# Side-chain replacements in an antibody Fv designed against a Hyphomicrobiales transcriptional regulator

The target was a transcriptional regulator from Hyphomicrobiales, or possibly one domain of it, with the sequence: MLYIGPMAKRHDTGLSLALKAMGTAEKLATELRITPQAVSQWEKVPLTRVFDVERATGISRHQLRPDFFGERPEAMA

The starting binder was an antibody Fv: VH: EVQLVESGGGLVQPGGSLRLSCAASGFTDKDYILHWVRQAPGKGLEWVGLIIMGSGAIIYDPKFQDRATISADNSKNTAYLQMNSLRAEDTAVYYCARQVSLALKYWGQGTLVTVSS VL: DIQMTQSPSSLSASVGDRVTITCRASRDIYEFLNWYQQKPGKAPKVLIYYADRLQEGVPSRFSGSGSGTDYTLTISSLQPEDFATYYCLQDYGEPLTFGQGTKVEIK

Modelled complex:
């Protein structure tokens, strides 16, 4: 059965980058060793999963959850 | 060997404050997730919140957000839980726990806070 | 918040018995369910994570199962050292929430 609804989505930039890096939600789920259904229900990368997703995808924690990590500071000297 | 050691518990009067510490050692990661979990005597476990060591990002259970402050000193690899406006129901053993992947894998021994008139 | 309802609250069993403890979540938690053992005066210890994965060093008599809202911890042959309180924890949603615990007493 195919869901056909409006393409308005509560997308999150960080989650979208993670999914794009893996190609599919299934591949991300495999790399994280969780189910694709769990990944497909995420609205954002969960904060408790952010380091695992960073390791799996190479997408930084600052891109995955800028609401908690902020954008990477340019001058951290 | 990974170790977490809580300290700073003790006897405090209602309305008082305490700052608990969780000193971590035995690993080289600078960025990791540390949780605070408490347990009232004879009761179950209750999640208080977490901090991302390194960045300082914090999530609280809303029940505690008005009275609890989680913080860290990354140079000492130490997290803190400041509890204010303490009440009798805040009497508990307070644990810190390090999350590894999908589990709270390493736990400290706990520190007891007793709130009593 | 996601509510975790654990049952039974306590049980008594004999050495060698098969023991089953359940947790029901108030919504689907997509197998983000852990089981902890706690002995008196000690910190909790993780037994099972992600519903059915055995933590390293935990005896194989412990197993986890379930999906959706219903999860189970099984001890296939209860041993004297298994006298403890067991907690489930969901870590799918924030705040993280524990079940209320199951005290297992050895007869």
């Amino acid at each position: 059965m195919l869901y056909i609804g409006p393409m308005a989505k509560r997308h999150d930039t960080g989650l979208s980058l993670a999914l794009k890096a893996m190609g599919t939600a299934e591949k991300l789920a495999t790399e994280l060793r969780i189910t694709p259904q769990a990944v497909s229900q995420w609205e954002k990368v969960p904060l408790t999963r952010v380091f695992d997703v960073e390791r799996a995808t190479g997408i930084s924690r600052h891109q995955l959850r800028p609401d908690f990590f902020g954008e990477r500071p340019e001058a951290m000297a | 060997e990974v170790q977490l050691v809580e300290s700073g518990g003790g006897l405090v009067q209602p309305g008082g404050s305490l700052r608990l510490s969780c000193a971590a050692s035995g690993f080289t990661d600078k960025d990791y997730i540390l949780h605070w979990v408490r347990q009232a005597p004879g009761k179950g476990l209750e999640w208080v919140g977490l901090i991302i060591m390194g960045s300082g990002a914090i999530i609280y259970d809303p029940k505690f957000q008005d009275r609890a402050t989680i913080s860290a000193d990354n140079s000492k690899n130490t997290a803190y839980l400041q509890m204010n406006s303490l009440r009798a129901e805040d009497t508990a053993v307070y644990y810190c726990a390090r999350q590894v992947s999908l589990a709270l894998k390493y736990w400290g021994q706990g520190t007891l806070v007793t709130v009593s008139s | 918040d996601i509510q975790m309802t654990q049952s039974p609250s306590s049980l008594s069993a004999s050495v060698g018995d098969r023991v089953t403890i359940t947790c029901r979540a108030s919504r689907d938690i997509y197998e983000f369910l852990n089981w902890y053992q706690q002995k008196p005066g000690k910190a909790p210890k993780v037994l099972i994570y992600y519903a059915d994965r055995l933590q390293e060093g935990v005896p194989s008599r412990f197993s986890g199962s379930g999906s959706g809202t219903d999860y189970t911890l099984t001890i296939s042959s209860l041993q004297p050292e298994d006298f403890a309180t067991y907690y489930c924890l969901q870590d799918y949603g924030e705040p993280l929430t524990f079940g209320q615990g199951t005290k297992v007493e050895i007869k």

Numbering is sequential along each chain. Binder residues are labelled heavy or light, and unlabelled residues belong to the target. All structures and binding outcomes were computed, with no affinity measurements behind them.

The site was largely helical. The heavy chain covered a mostly hydrophobic patch of L47, T48, F51, F68 and F69, flanked by D52 and R61. The light chain met the loop from R33 to T35 and the helical residues Q37, A38 and Q41, and both chains engaged R49. Each variant was built from, and compared with, the best design so far, termed the template.

1. Versus the template, heavy I58Y with heavy I59M was predicted to bind about equally well. Heavy position 58 only grazed F68 with either side chain. The methionine kept the isoleucine's contact with L47 and also reached F68, while light D91 lost its backbone hydrogen bond to R49. Neither replacement was retained.

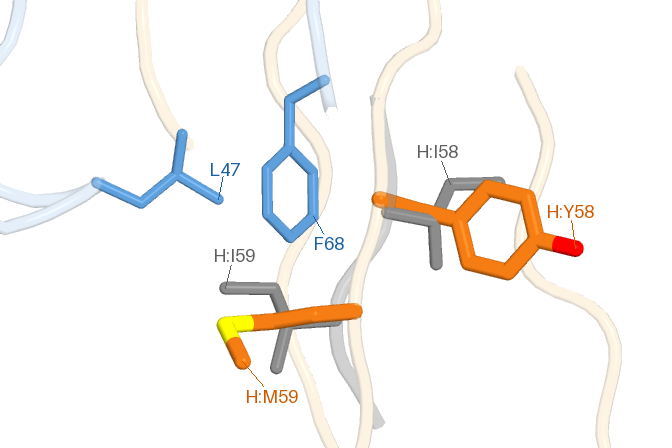
Heavy I59M and I58Y near L47 and F68, with old side chains in gray, new ones in orange and target residues in blue. Only one of the repeated predictions is pictured each time, with dashes for its possible hydrogen bonds; a bond that most other predictions lack is treated as absent in the text.

2. Against the target, the variant combining heavy A57M with light Y30V and F32V performed worse than the template in the predictions. Heavy A57 had rested on F68, light Y30 on Q37, A38 and Q41, and light F32 on I34, A38 and R49. The variant could not be placed reliably, but valines would plausibly cover less of this surface than aromatic rings.

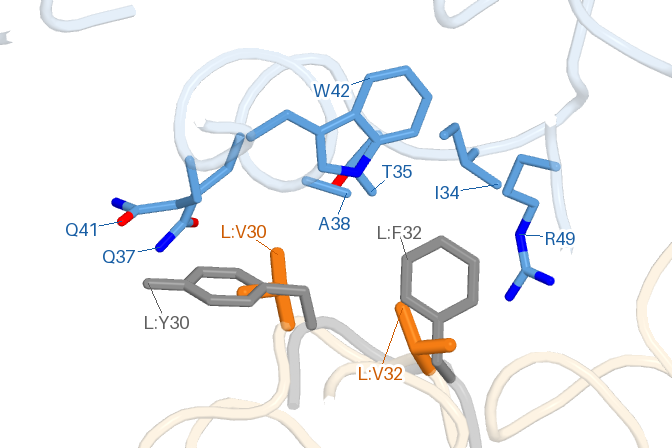
Light Y30V and F32V with target I34, Q37, A38, Q41 and R49.

3. With heavy H35N and L102D, predicted binding got worse. Heavy H35 had made no consistent contact, whereas heavy L102 had lain against R49. Although aspartate can pair with arginine, no dependable arrangement emerged, and the leucine's nonpolar packing may have been more useful than a complementary charge.

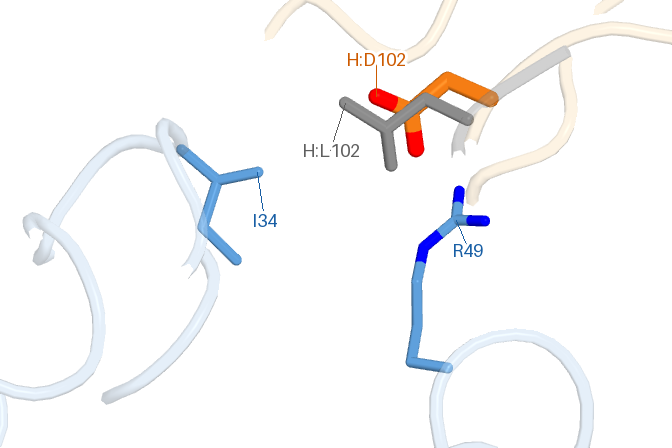
Heavy L102D with target I34 and R49.

4. Relative to the template, heavy Q99E with light F32Q was predicted to bind worse. Heavy Q99 had hydrogen-bonded to the T48 backbone, and light F32 had covered I34, A38 and R49. The new contacts were uncertain, but burying a carboxylate or exchanging a ring for a flexible amide could each have been costly.

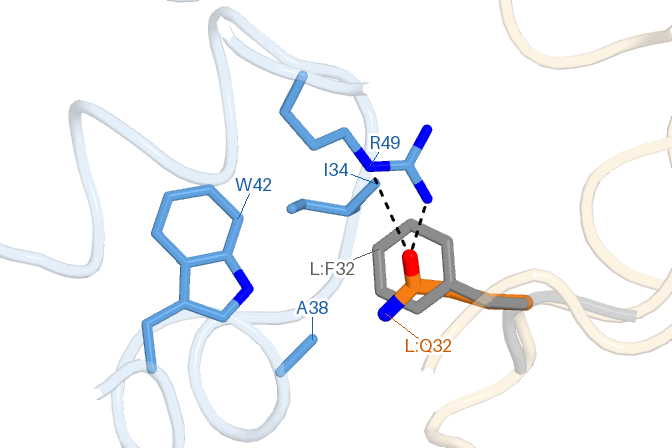
Light F32Q with target I34, A38, W42 and R49.

5. The variant carrying heavy I33L and I52D with light E31L and D91G was predicted to perform worse than the template. Its position on the target was unresolved. Heavy I33 had contacted T48 and F51, and light E31 had merely brushed T35. Likelier liabilities were the charge introduced where heavy I52 had met L47, F51 and F69, and removal of the salt bridge from light D91 to R49.

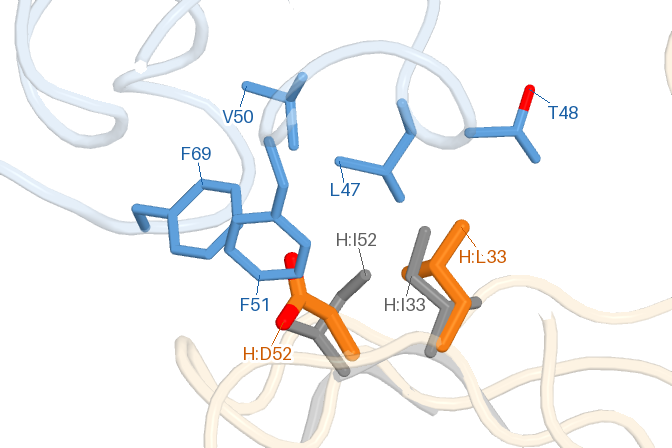
Heavy I33L and I52D, overlaid on the template's pose, with target L47, T48, F51 and F69.

6. For heavy L102F together with light Y30R, F32Y and E94V, computed binding weakened. Heavy L102 and light F32 had both adjoined R49, so enlarging them may have crowded it. The light Y30 ring was also removed from its helix contact, while light E94 had had no stable partner. Without a trustworthy model, these effects remained conjectural.

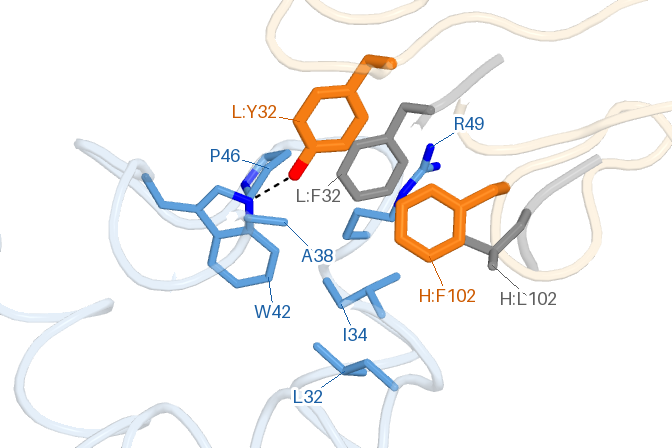
Light F32Y and heavy L102F with target I34, A38, W42 and R49.

7. Versus the template, heavy L50M, I52W and I58L with light Y30H were predicted to bind worse. Heavy L50 and I58 had only skimmed T48 and F68, respectively. No reliable geometry was obtained, but tryptophan may have been too bulky against L47, F51 and F69, and histidine a poorer cover for Q37, A38 and Q41. The starting design remained the template.

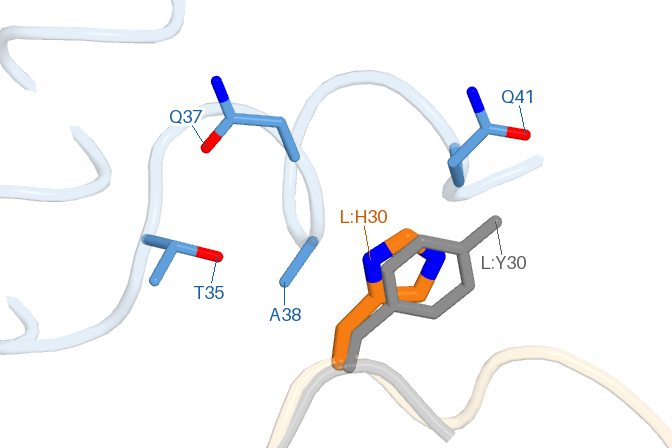
Light Y30H with target T35, Q37, A38 and Q41.

8. Against the target, the variant with heavy Y32F and S55A and light L96F was predicted to perform better than the template. Light F96 reached T48, where leucine had made no lasting contact. Heavy A55 kept the serine's contact with F69, and heavy position 32 stayed marginal to F51. Added packing and a less polar neighbour for F69 may have outweighed the loss of heavy D31 packing against R61 and of the light D91 backbone bond to R49. All three replacements were carried forward.

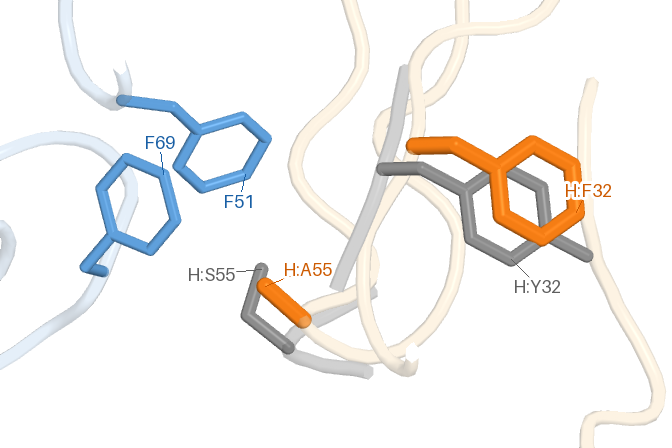
Heavy S55A and Y32F with target F51 and F69.

9. With heavy D31E and A55F and light F96V, predicted binding got worse. Heavy E31 preserved the salt bridge to R61 but left F51, and light V96 no longer reached T48. Heavy F55 extended beyond F69 to R61 and H62, yet this wider contact brought the combination no net benefit.

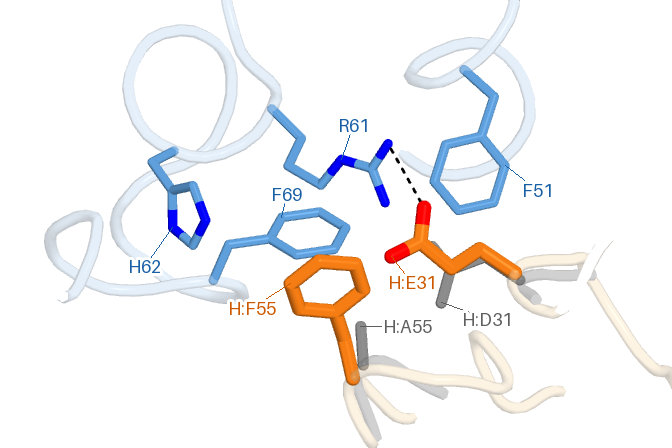
Heavy A55F and D31E with target F51, R61, H62 and F69.

10. Compared with the template, heavy I59Y and Q99S with light R53Y were predicted to bind far worse. Heavy I59 had sat against L47, while heavy Q99 only grazed T48 in this template. Despite their like charges, light R53 had lain along R33 and hydrogen-bonded to its backbone, so relieving the repulsion may have sacrificed useful contacts. The variant had no well-defined placement from which to assign the loss.

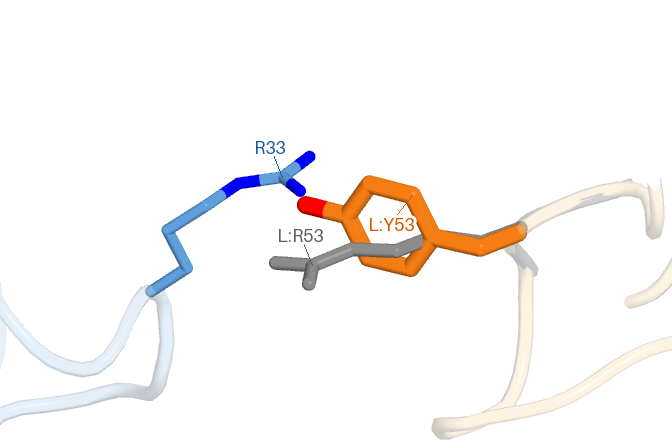
Light R53Y, overlaid on the template's pose, with target R33.

11. The variant pairing heavy A57P with light Y92N performed far better than the template in the predictions. Proline kept the alanine's contacts with L47 and F68 and added F69, perhaps also stiffening its loop. Light N92 hydrogen-bonded to Q41, which the tyrosine had scarcely touched, consistent with the ready pairing of amides. Either change could have driven the gain, and both entered the template.

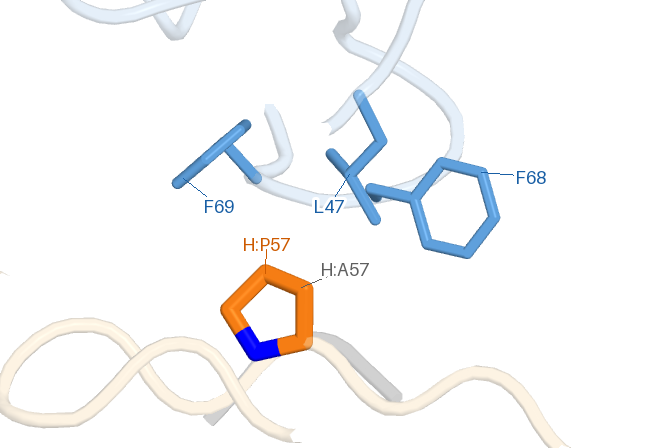
Heavy A57P with target L47, F68 and F69.

12. As for heavy F32Y with light D52S, predicted binding stayed about where it was. Heavy position 32 remained at the fringe of F51, and light position 52 had no persistent contact before or after, suggesting that both were peripheral. The template was unchanged.

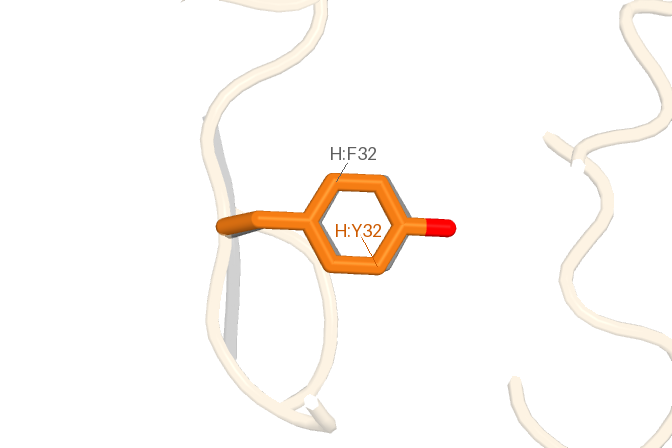
Heavy F32Y, with no target residue near enough to be drawn.

13. Versus the template, heavy I33Y with light Y30K was predicted to bind worse. Heavy I33 had contacted T48, whereas the tyrosine also met L47 and F51 and hydrogen-bonded to the backbones of L47, V50 and F51. Nearby, heavy I52 gained F69 and heavy P57 lost L47. Light K30 retained A38 and Q41 but gave up Q37. Losing the light-chain ring, or accommodating the heavy-chain one, may have cost more than the new bonds supplied.

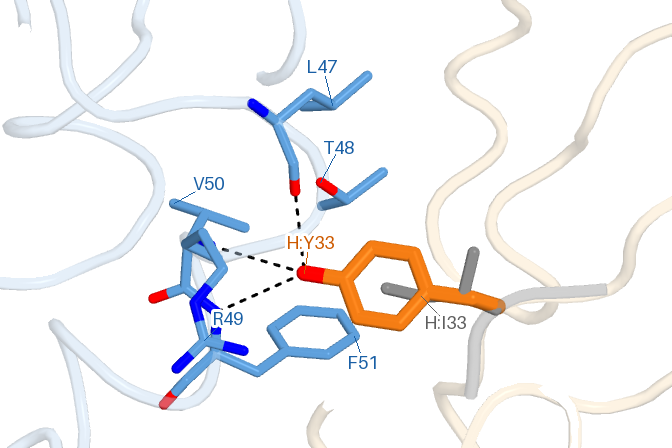
Heavy I33Y with target L47, T48, V50 and F51.

14. Against the target, the variant with heavy I33M, I52V and A103K and light E31R was predicted to perform better than the template. Heavy M33 extended the contact from T48 to L47 and F51, and the smaller heavy V52 still met both, suggesting a better joint fit to the hydrophobic patch. Heavy position 103 still lacked a steady contact and light position 31 still only brushed T35, while heavy S101 regained its hydrogen bond to D52. All four replacements were adopted.

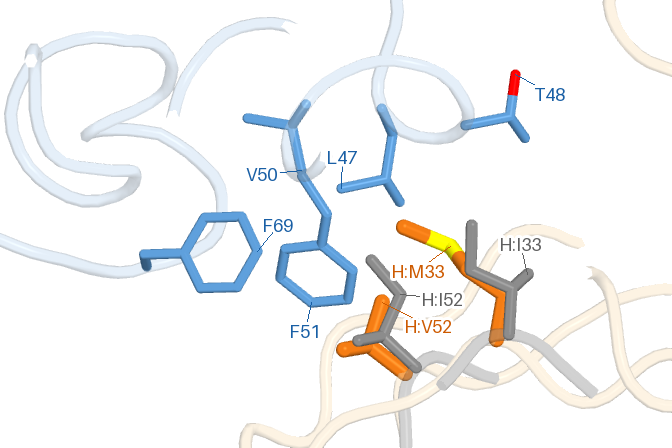
Heavy I33M and I52V with target L47, T48, F51 and F69.

15. With light Y30S and F96Y, computed binding got far worse. Serine kept A38 but exchanged the tyrosine's packing against Q37 and Q41 for a hydrogen bond to Q41, which also gained a bond from light D28 and lost that from light N92. Light Y96 added a hydrogen bond to the existing T48 contact. The new polar interactions were apparently a poor substitute for aromatic coverage, although neither replacement was tested alone.

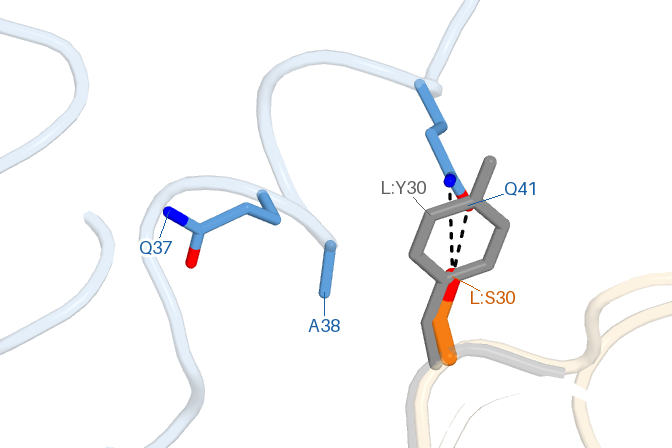
Light Y30S with target Q37, A38 and Q41.

16. Relative to the template, heavy F32Y and M33F with light D91T and N92K were predicted to bind far worse. Heavy position 32 still grazed F51, heavy F33 kept the methionine's partners, light K92 still bonded to Q41, and heavy D31 gained packing against R61. Light T91, however, lost both the salt bridge and the backbone hydrogen bond to R49, making it the most plausible cause.

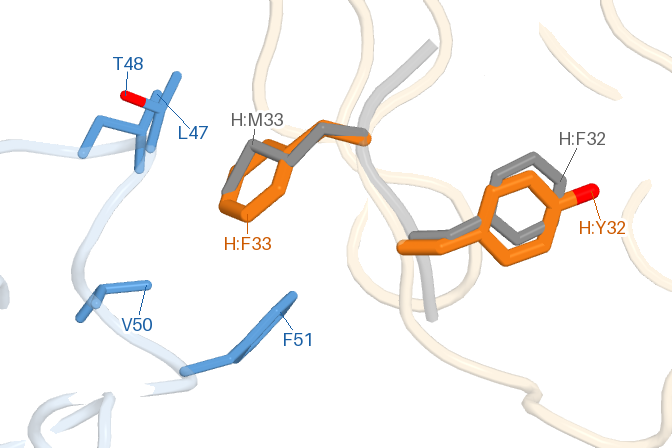
Heavy M33F and F32Y with target L47, T48, V50 and F51.

Variant 14 was the best design overall, with a confidently modelled interface and far better predicted binding than the start. It carried heavy Y32F, I33M, I52V, S55A, A57P and A103K, and light E31R, Y92N and L96F.

Its sequences were: VH: EVQLVESGGGLVQPGGSLRLSCAASGFTDKDFMLHWVRQAPGKGLEWVGLIVMGAGPIIYDPKFQDRATISADNSKNTAYLQMNSLRAEDTAVYYCARQVSLKLKYWGQGTLVTVSS VL: DIQMTQSPSSLSASVGDRVTITCRASRDIYRFLNWYQQKPGKAPKVLIYYADRLQEGVPSRFSGSGSGTDYTLTISSLQPEDFATYYCLQDNGEPFTFGQGTKVEIK

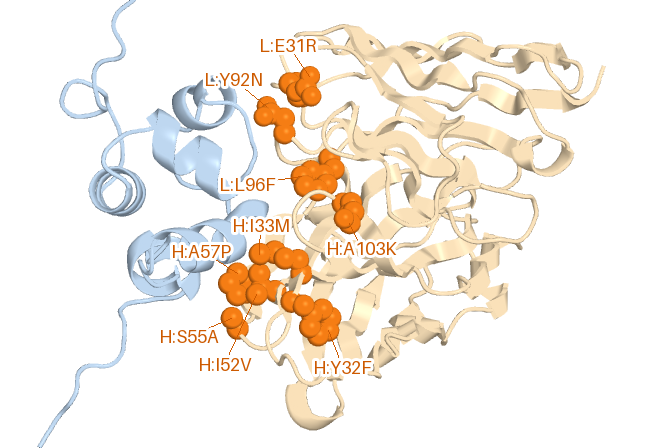
The final complex, with the target in pale blue, the binder in pale orange and side chains differing from the start as orange spheres.

Because replacements were always combined, preferences at single positions remained inferences. Over L47, T48, F51, F68 and F69, the predictions favored modest nonpolar side chains, namely heavy M33, V52, A55, P57 and I59, supplemented by light F96. Across I34, Q37, A38, Q41 and R49, they favored the rings of light Y30 and F32 alongside the aliphatic heavy L102. The preferred polar contacts were salt bridges from light D91 to R49 and heavy D31 to R61, and hydrogen bonds from light N92 to Q41, heavy S101 to D52, and heavy Q99 and light R53 to the target backbone. The predictions disfavored combinations that replaced light Y30, F32 or D91, put a charge at heavy 52 or 102, or introduced aromatic bulk at heavy 33, 52, 55 or 59, even when new contacts formed.